Nanobody variants against a putative pterin-4-alpha-carbinolamine dehydratase

The target, a putative pterin-4-alpha-carbinolamine dehydratase from Pseudomonadota: MISKLTASERQAALAALPLWAEIPDRDAIHRSLRFKDFNAAFAFMTRVALMAEKMDHHPEWSNVYNRVDITLSTHDAGGLSERDLALAQFIDAAAPE

The starting nanobody, numbered sequentially along the chain: EVQLVESGGGLVQAGGSLRLSCAASGRTSSLLTMGWFRQAPGKERTFVARIWVKPGITYYADSVKGRFTISRDNAKNTVYLQMNSLKPEDTAIYYCAAEDIRYLNGEPVYWGQGTQVTVSS

Here is the predicted structure of the unmutated complex.
Amino acid sequence: MISKLTASERQAALAALPLWAEIPDRDAIHRSLRFKDFNAAFAFMTRVALMAEKMDHHPEWSNVYNRVDITLSTHDAGGLSERDLALAQFIDAAAPE
Amino acid sequence: EVQLVESGGGLVQAGGSLRLSCAASGRTSSLLTMGWFRQAPGKERTFVARIWVKPGITYYADSVKGRFTISRDNAKNTVYLQMNSLKPEDTAIYYCAAEDIRYLNGEPVYWGQGTQVTVSS
Repeated sequence: MISKLTASERQAALAALPLWAEIPDRDAIHRSLRFKDFNAAFAFMTRVALMAEKMDHHPEWSNVYNRVDITLSTHDAGGLSERDLALAQFIDAAAPE
Repeated sequence: EVQLVESGGGLVQAGGSLRLSCAASGRTSSLLTMGWFRQAPGKERTFVARIWVKPGITYYADSVKGRFTISRDNAKNTVYLQMNSLKPEDTAIYYCAAEDIRYLNGEPVYWGQGTQVTVSS
């Protein structure tokens, strides 16, 4: 199931993901997270990486010290898909408050 | 652990309707999707319908689009499958299934015991 979300599905998904923002000029979403220190950021990234590998769906992301920037999209679908919705919800659940 | 319990199966005449229910209990806060699969005698289990817990997006197998409606009672962790215009080909054991955010691999991790739906001519 690697289909792009329809326009109405996309709107519903974005409403369910208030911590994520659309990226201009791309069908993709982005979240920036801050942590106490590098160890916390890296531990979080490791947890996300393990899930991403199980899902066979990986984020576009970067880390500078305590900041992690994450972009989600599905290349095979040409935009946002159910895989992005699942991984975004996992990331939100794994993130510190 | 999550337990899924189906109900509402039975015998119905072609053209009739049935409503299946699936109640989820246990550690349900991490459920991502809930849905239905069915298995006809001698055949493999196949997808019927799925609903996302958030934000309620629904998906259907082509064979049931327009006839079946999946819905969810947010307060009770219960999903329903309204089956209208039933055909003998819909005869199967219907299984409730769920994906959990902790165990994502593209397949449901929790399964109910199934409920029999028999559609007579």

All structures and effects on binding described here are computed, and none has been tested experimentally.

Problem: Binder Y59, in CDR2, rests against target E9 and E82. Tag the Y59→R variant's predicted binding as better, worse or a tie.

Solution: Better. R59 forms salt bridges with both glutamates. A strongly polar hydrogen-bond donor probably suits this acidic patch better than tyrosine's largely nonpolar ring. This variant becomes the running best.

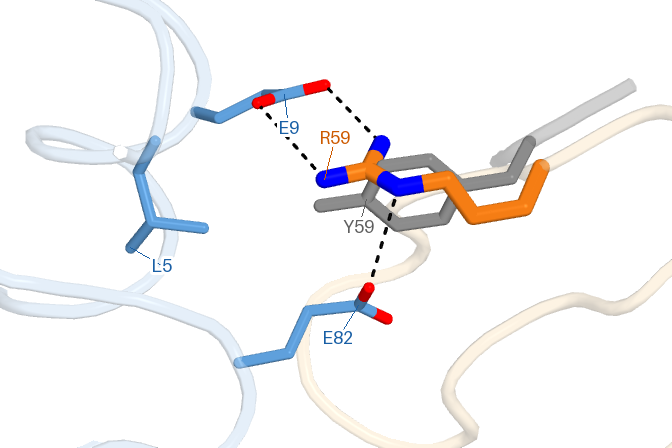
Y59→R near target L5, E9 and E82, with the old side chain gray, the new one orange and target residues blue. The close-ups each come from a single predicted structure, whose polar contacts are dashed; some don't hold up in repeat predictions, and the text doesn't count them.

Problem: Binder W52, in CDR2, hydrogen-bonds to target E82 and lies against L85 and A86. Binder I101, in CDR3, contacts target Q89 and F90. Is the predicted effect of W52→F with I101→L positive, negative or null?

Solution: Null, so neither is kept. F52 still meets target E82 and L85 but loses the hydrogen bond and A86. L101 keeps the same partners, while binder L104 trades target A86 for F90. These hydrophobic replacements seem tolerated together, though one could be offsetting the other.

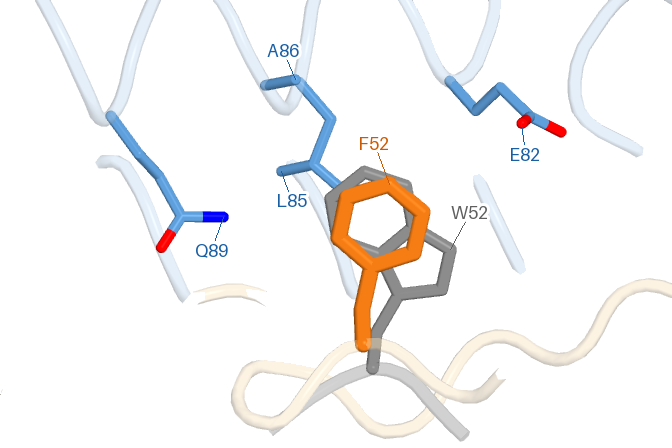
W52→F beside target E82, L85, A86 and Q89.

Problem: Binder R102, in CDR3, only grazes target M51. Where does R102→H stand relative to the running best in predicted binding?

Solution: Ahead, and H102 is carried forward. It too only brushes M51, so the contacts do not explain the gain. A compact, mostly neutral ring may be easier to accommodate beside methionine than a long, charged chain.

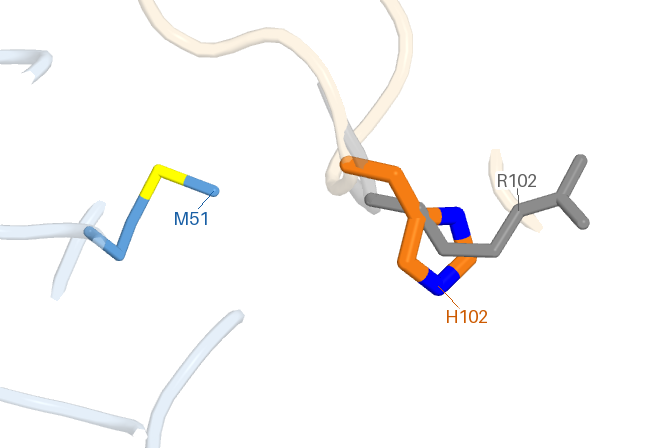
R102→H beside target M51.

Problem: Binder P55, in CDR2, sits against target A12, A13, A16 and L85. Is P55→I expected to make the binder stick better?

Solution: No, predicted binding stays roughly the same, and proline remains. I55 keeps those contacts and adds target Q89, but binder K54 loses its backbone hydrogen bond to Q89. Extra bulk apparently buys nothing on this alanine-rich helix face.

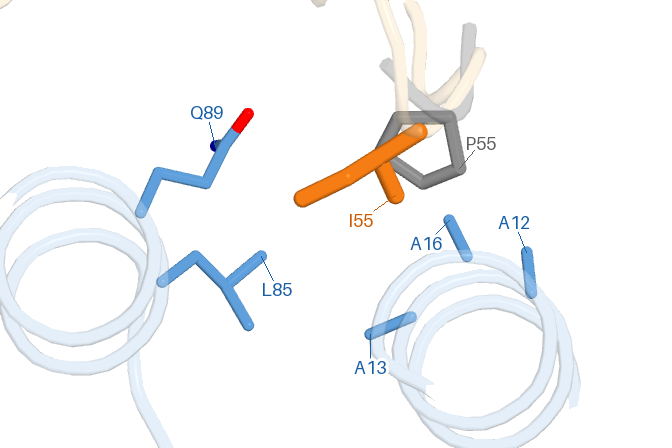
P55→I near target A12, A13, A16, L85 and Q89.

Problem: Near that same proline, binder I57 touches target E9. Is P55→F with I57→T predicted to be better, worse or a tie?

Solution: Much worse, and both are discarded. F55 leaves target A12 and reaches L17 and Q89, while T57 still touches E9. Binder K54 now leans on target A16 and Q89 without its backbone hydrogen bond. The ring may be too large, or threonine too small and polar; the pair cannot separate these possibilities.

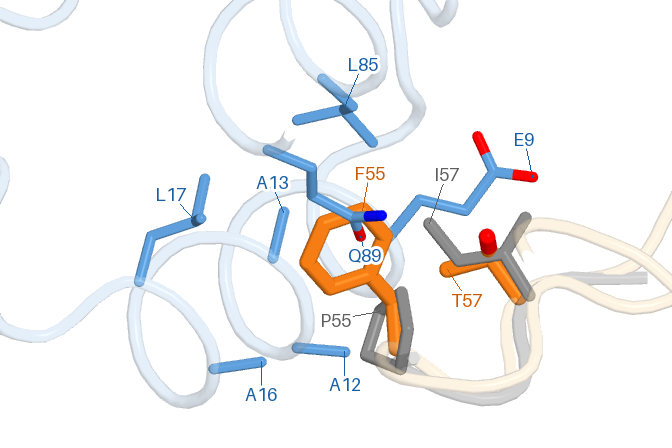
P55→F and I57→T near target E9, A12, A13, A16, L17, L85 and Q89.

Problem: In CDR2, binder R50 forms a salt bridge with target E82, and binder R59 pairs with E9 and E82. What effect are R50→K and R59→N together predicted to have on affinity?

Solution: Negative, so both arginines stay. K50 preserves its salt bridge, but N59 only hydrogen-bonds to E82. The pair probably complements the acidic patch less fully, although neither mutation can be blamed alone.

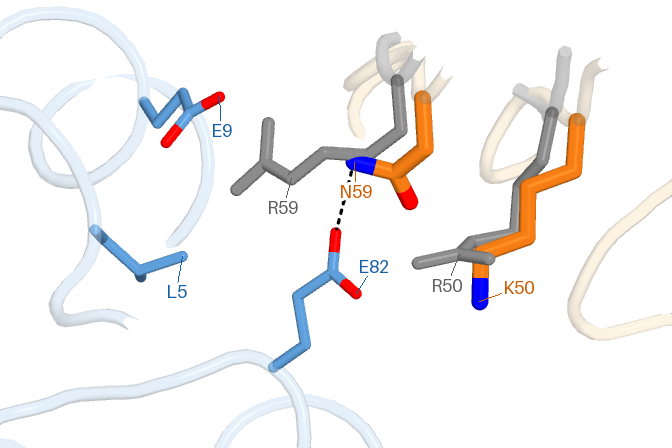
R50→K and R59→N near target L5, E9 and E82.

Problem: Binder W52 covers target E82, L85 and A86, and binder I57 meets target E9. Where do the predictions place W52→R with I57→H against the running best?

Solution: Far behind, and it is dropped. The modeled complex is too uncertain to assign contacts. Putting a charge where tryptophan covered nonpolar surface is a plausible cause, but H57 may contribute.

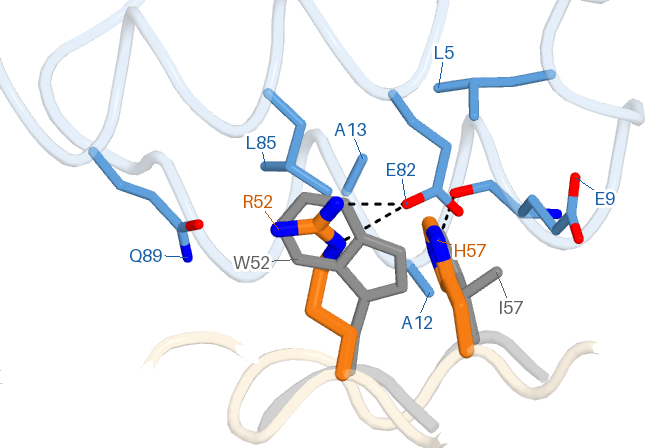
W52→R and I57→H with target L5, E9, A12, A13, E82, L85 and Q89.

Problem: In CDR3, binder I101 contacts target Q89 and F90, and binder L104 contacts target M51, M55 and A86. Should I101→M with L104→Y help the binder hold on?

Solution: Yes, predicted binding improves, and both join the running best. M101 keeps its partners and reaches target A93. Y104 retains target M55 and A86 and exchanges M51 for R83, while binder H102 gains target F90. The longer side chains seem to cover this largely hydrophobic surface better, with the credit belonging to the pair.

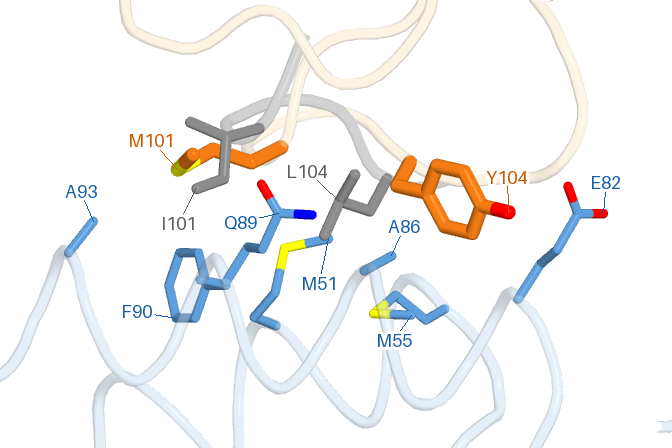
I101→M and L104→Y near target M51, M55, E82, A86, Q89, F90 and A93.

Problem: Binder Y104 now lies against target M55, R83 and A86. Tag the prediction for Y104→D: better, worse or tie?

Solution: Worse by a wide margin, so tyrosine stays. D104 makes only faint contact with target M51, K54, M55 and A86. A short, charged side chain probably cannot replace the ring's packing, and it forms no salt bridge with the basic residues nearby.

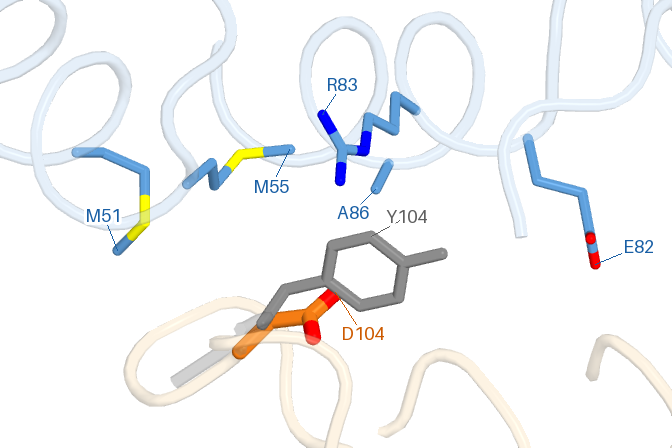
Y104→D near target M51, M55, E82, R83 and A86.

Problem: Binder W52 combines a hydrogen bond to target E82 with packing against L85 and A86. Is the computed effect of W52→H positive, negative or null?

Solution: Strongly negative, and tryptophan is retained. H52 keeps the hydrogen bond and L85 but loses A86, and binder K54 loses its backbone bond to target Q89. The bond to E82 is evidently not enough; a broad, mostly nonpolar ring likely matters more.

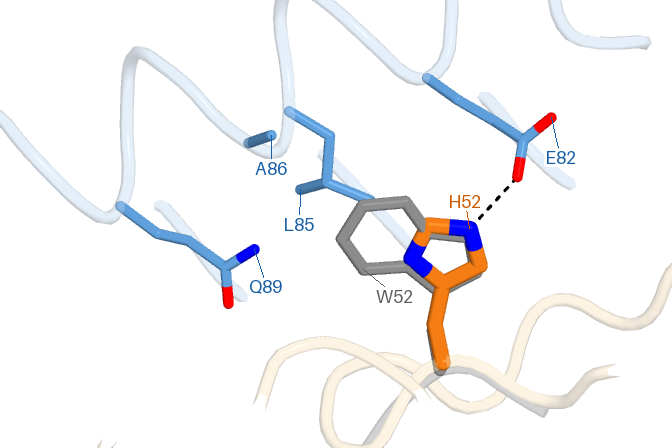
W52→H beside target E82, L85, A86 and Q89.

Problem: Return to binder Y104 and its contacts with target M55, R83 and A86. How does Y104→K compare with the running best in modeled binding?

Solution: It falls far behind and is set aside. K104 contacts only target K54, leaving binder N105 to meet target M55. In CDR2, W52 loses its hydrogen bond to target E82, and P55 loses target A13 and L85. With aspartate also faring badly, this site appears to disfavor either charge.

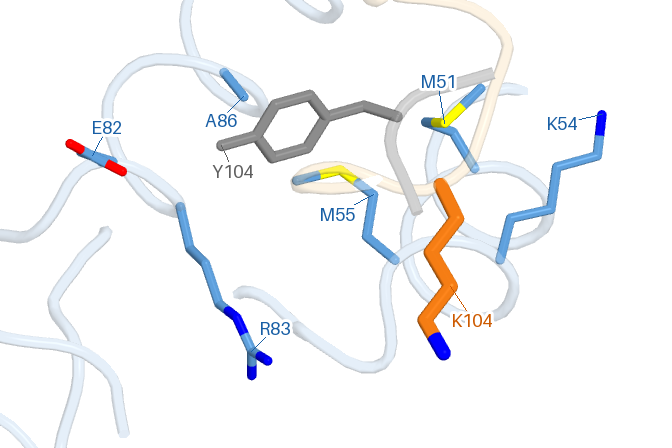
Y104→K near target M51, K54, M55, E82, R83 and A86.

Problem: Binder P55 still nestles against target A12, A13, A16 and L85. Does P55→A make the binder stick better in the predictions?

Solution: Yes, and A55 enters the running best. It touches those residues only lightly, and binder K54 loses its backbone hydrogen bond to target Q89, so added contacts cannot explain the gain. A small residue free of proline's backbone constraint may let the loop settle more comfortably.

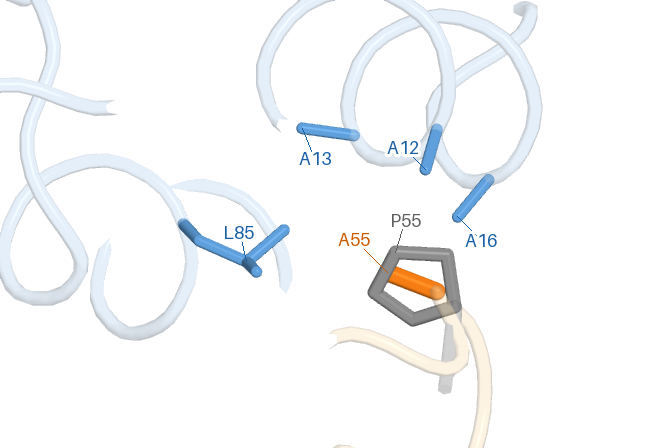
P55→A near target A12, A13, A16 and L85.

Problem: Binder K54, in CDR2, now just skims target A16 and Q89. Which predicted tag fits K54→R: better, worse or tie?

Solution: Tie, and lysine stays. R54 rests on target A16 and hydrogen-bonds to its backbone. That bond may gain little over the ones arginine could make with water.

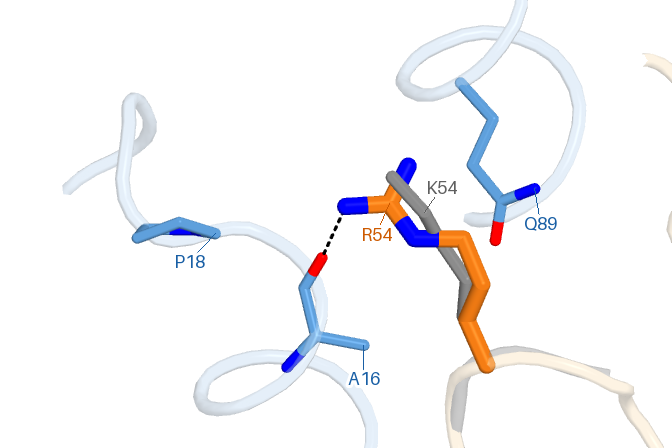
Binder K54→R near target A16, P18 and Q89.

Problem: Binder R59 makes salt bridges with target E9 and E82. Is the predicted effect of R59→H on affinity positive, negative or null?

Solution: Null, so arginine is kept. H59 lies against E82 and hydrogen-bonds to it, without either salt bridge. A well-placed polar ring can apparently do as well as a full positive charge here.

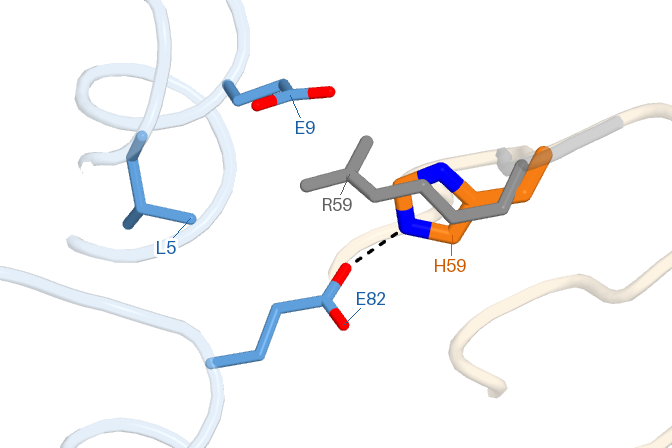
R59→H near target L5, E9 and E82.

Problem: Binder R50 pairs with target E82. Binder H102 now touches target F90 and has a backbone hydrogen bond with target K54. Where does R50→Y with H102→Q stand in predicted binding?

Solution: Level with the running best, and neither is adopted. Y50 contacts E82 and hydrogen-bonds to it. Q102 keeps F90 but loses the backbone bond, and binder Y104 loses target R83. Both positions seem to allow other hydrogen-bonding side chains, at least in combination.

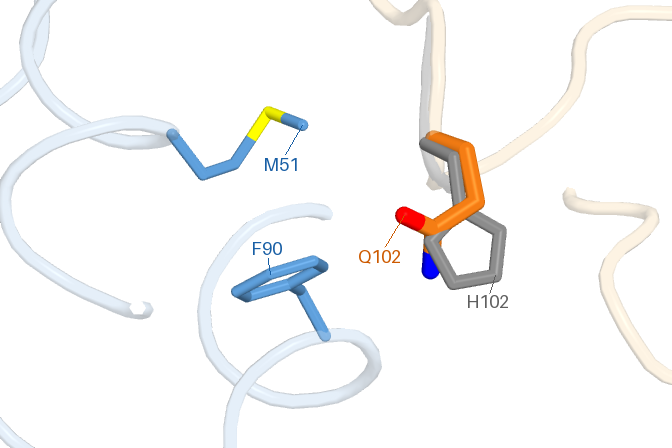
H102→Q near target M51 and F90.

Problem: Consider again binder W52, bonded to target E82 and seated on L85 and A86. Is W52→Y expected to strengthen binding?

Solution: No, predicted binding is much weaker, and W52 stays. Y52 keeps the hydrogen bond and L85 but misses A86, and binder M101 loses target Q89, F90 and A93. Phenylalanine also missed A86 yet tied in its paired variant, so accommodating the hydroxyl may be what disturbs the fit.

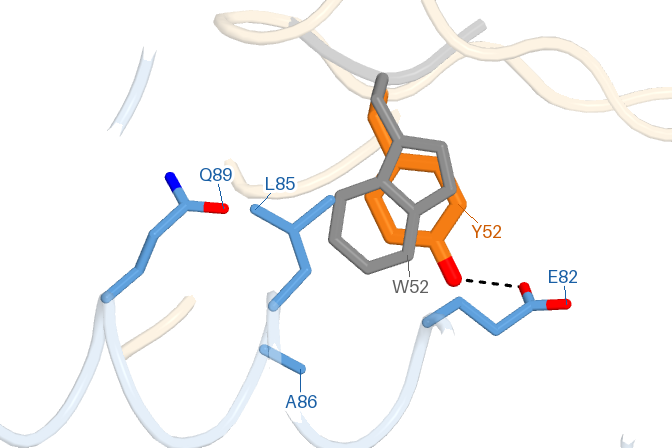
W52→Y beside target E82, L85, A86 and Q89.

Problem: Binder L32, in CDR1, fits against target A86 and Q89. Tag L32→F as a predicted better, worse or tie.

Solution: Far worse, so leucine remains. F32 contacts target L85 and A86. Binder W52 leaves target E82 and A86, instead touching A13 and hydrogen-bonding to Q89, and binder L31 gains a backbone bond to Q89. The larger ring probably crowds the tryptophan out of position.

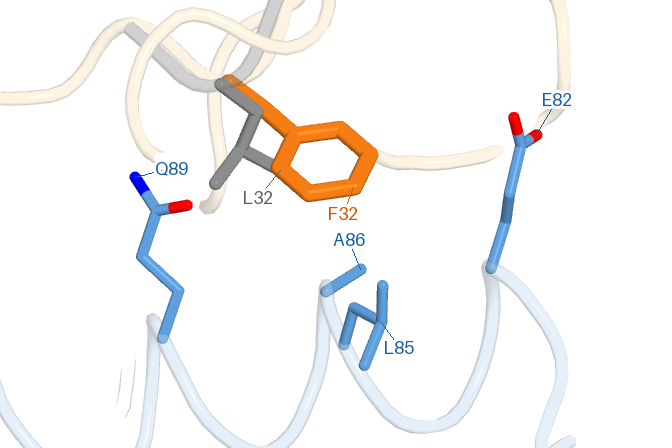
L32→F near target E82, L85, A86 and Q89.

Problem: Binder L31, in CDR1, has only glancing contact with target Q89, while binder Y104 spans target M55, R83 and A86. What is the computed effect of L31→Y with Y104→V?

Solution: Negative, and neither is kept. Y31 remains marginal. V104 meets target M51 and M55 but loses R83 and A86, and binder H102 loses its backbone bond with target K54. Valine's short reach is the likelier cause, though it is not tested alone.

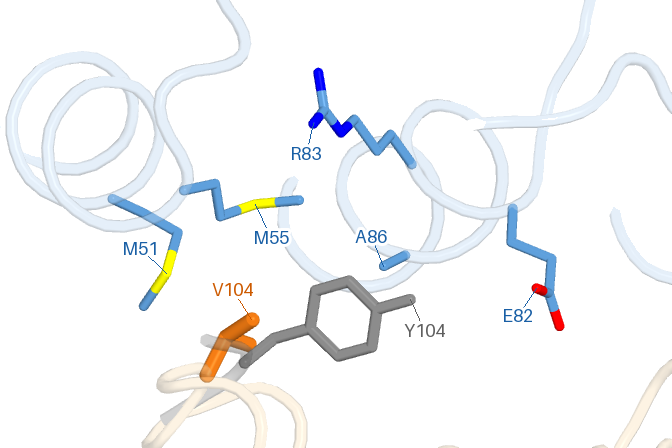
Y104→V near target M51, M55, E82, R83 and A86.

Problem: Binder I57 leans on target E9. Does I57→V make the binder stick better in the predictions?

Solution: No, predicted binding is worse, and isoleucine stays. V57 still touches E9, so the contacts offer no clear explanation. The missing carbon may leave the packing looser.

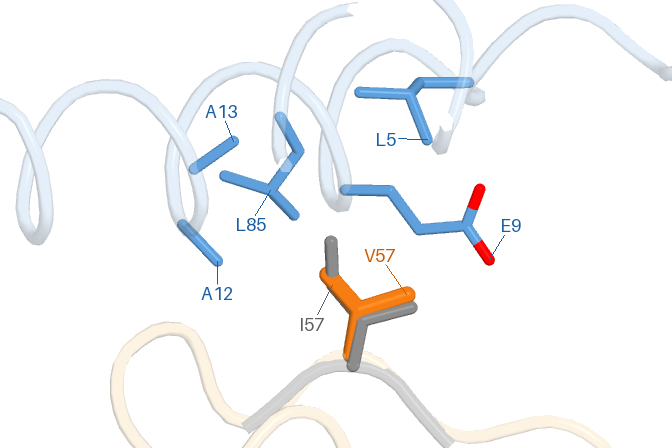
I57→V near target L5, E9, A12, A13 and L85.

The best design overall carries P55→A, Y59→R, I101→M, R102→H and L104→Y. It has a confidently modeled interface and is predicted to bind far better than the start.

Its sequence: EVQLVESGGGLVQAGGSLRLSCAASGRTSSLLTMGWFRQAPGKERTFVARIWVKAGITRYADSVKGRFTISRDNAKNTVYLQMNSLKPEDTAIYYCAAEDMHYYNGEPVYWGQGTQVTVSS

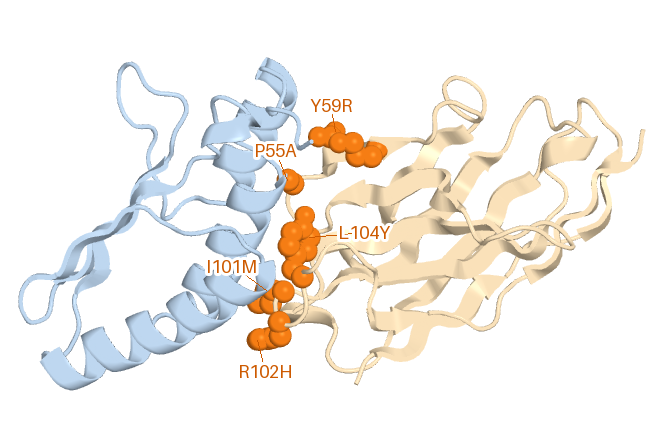
The final complex, with the target pale blue, the binder pale orange and side chains that differ from the start as orange spheres.

The predictions favor a binder that covers this target's nonpolar helix surfaces while offering polar partners to its glutamates. Binder W52 is central, spanning target E82, L85 and A86, with L32 beside it. Arginines at binder positions 50 and 59 serve the acidic patch of target E9 and E82, although histidine at 59 does about as well. Isoleucine is favored at binder position 57, and a small alanine at 55.

In CDR3, the predictions favor M101 and Y104 together, covering target M55, R83, A86, Q89, F90 and A93, with histidine over arginine at binder position 102. On the binder, they argue against histidine or tyrosine at 52, phenylalanine at 32, valine at 57 and either charge at 104. Extra contacts alone do not reliably improve predicted binding; side chains that fit without displacing their neighbors appear to matter more.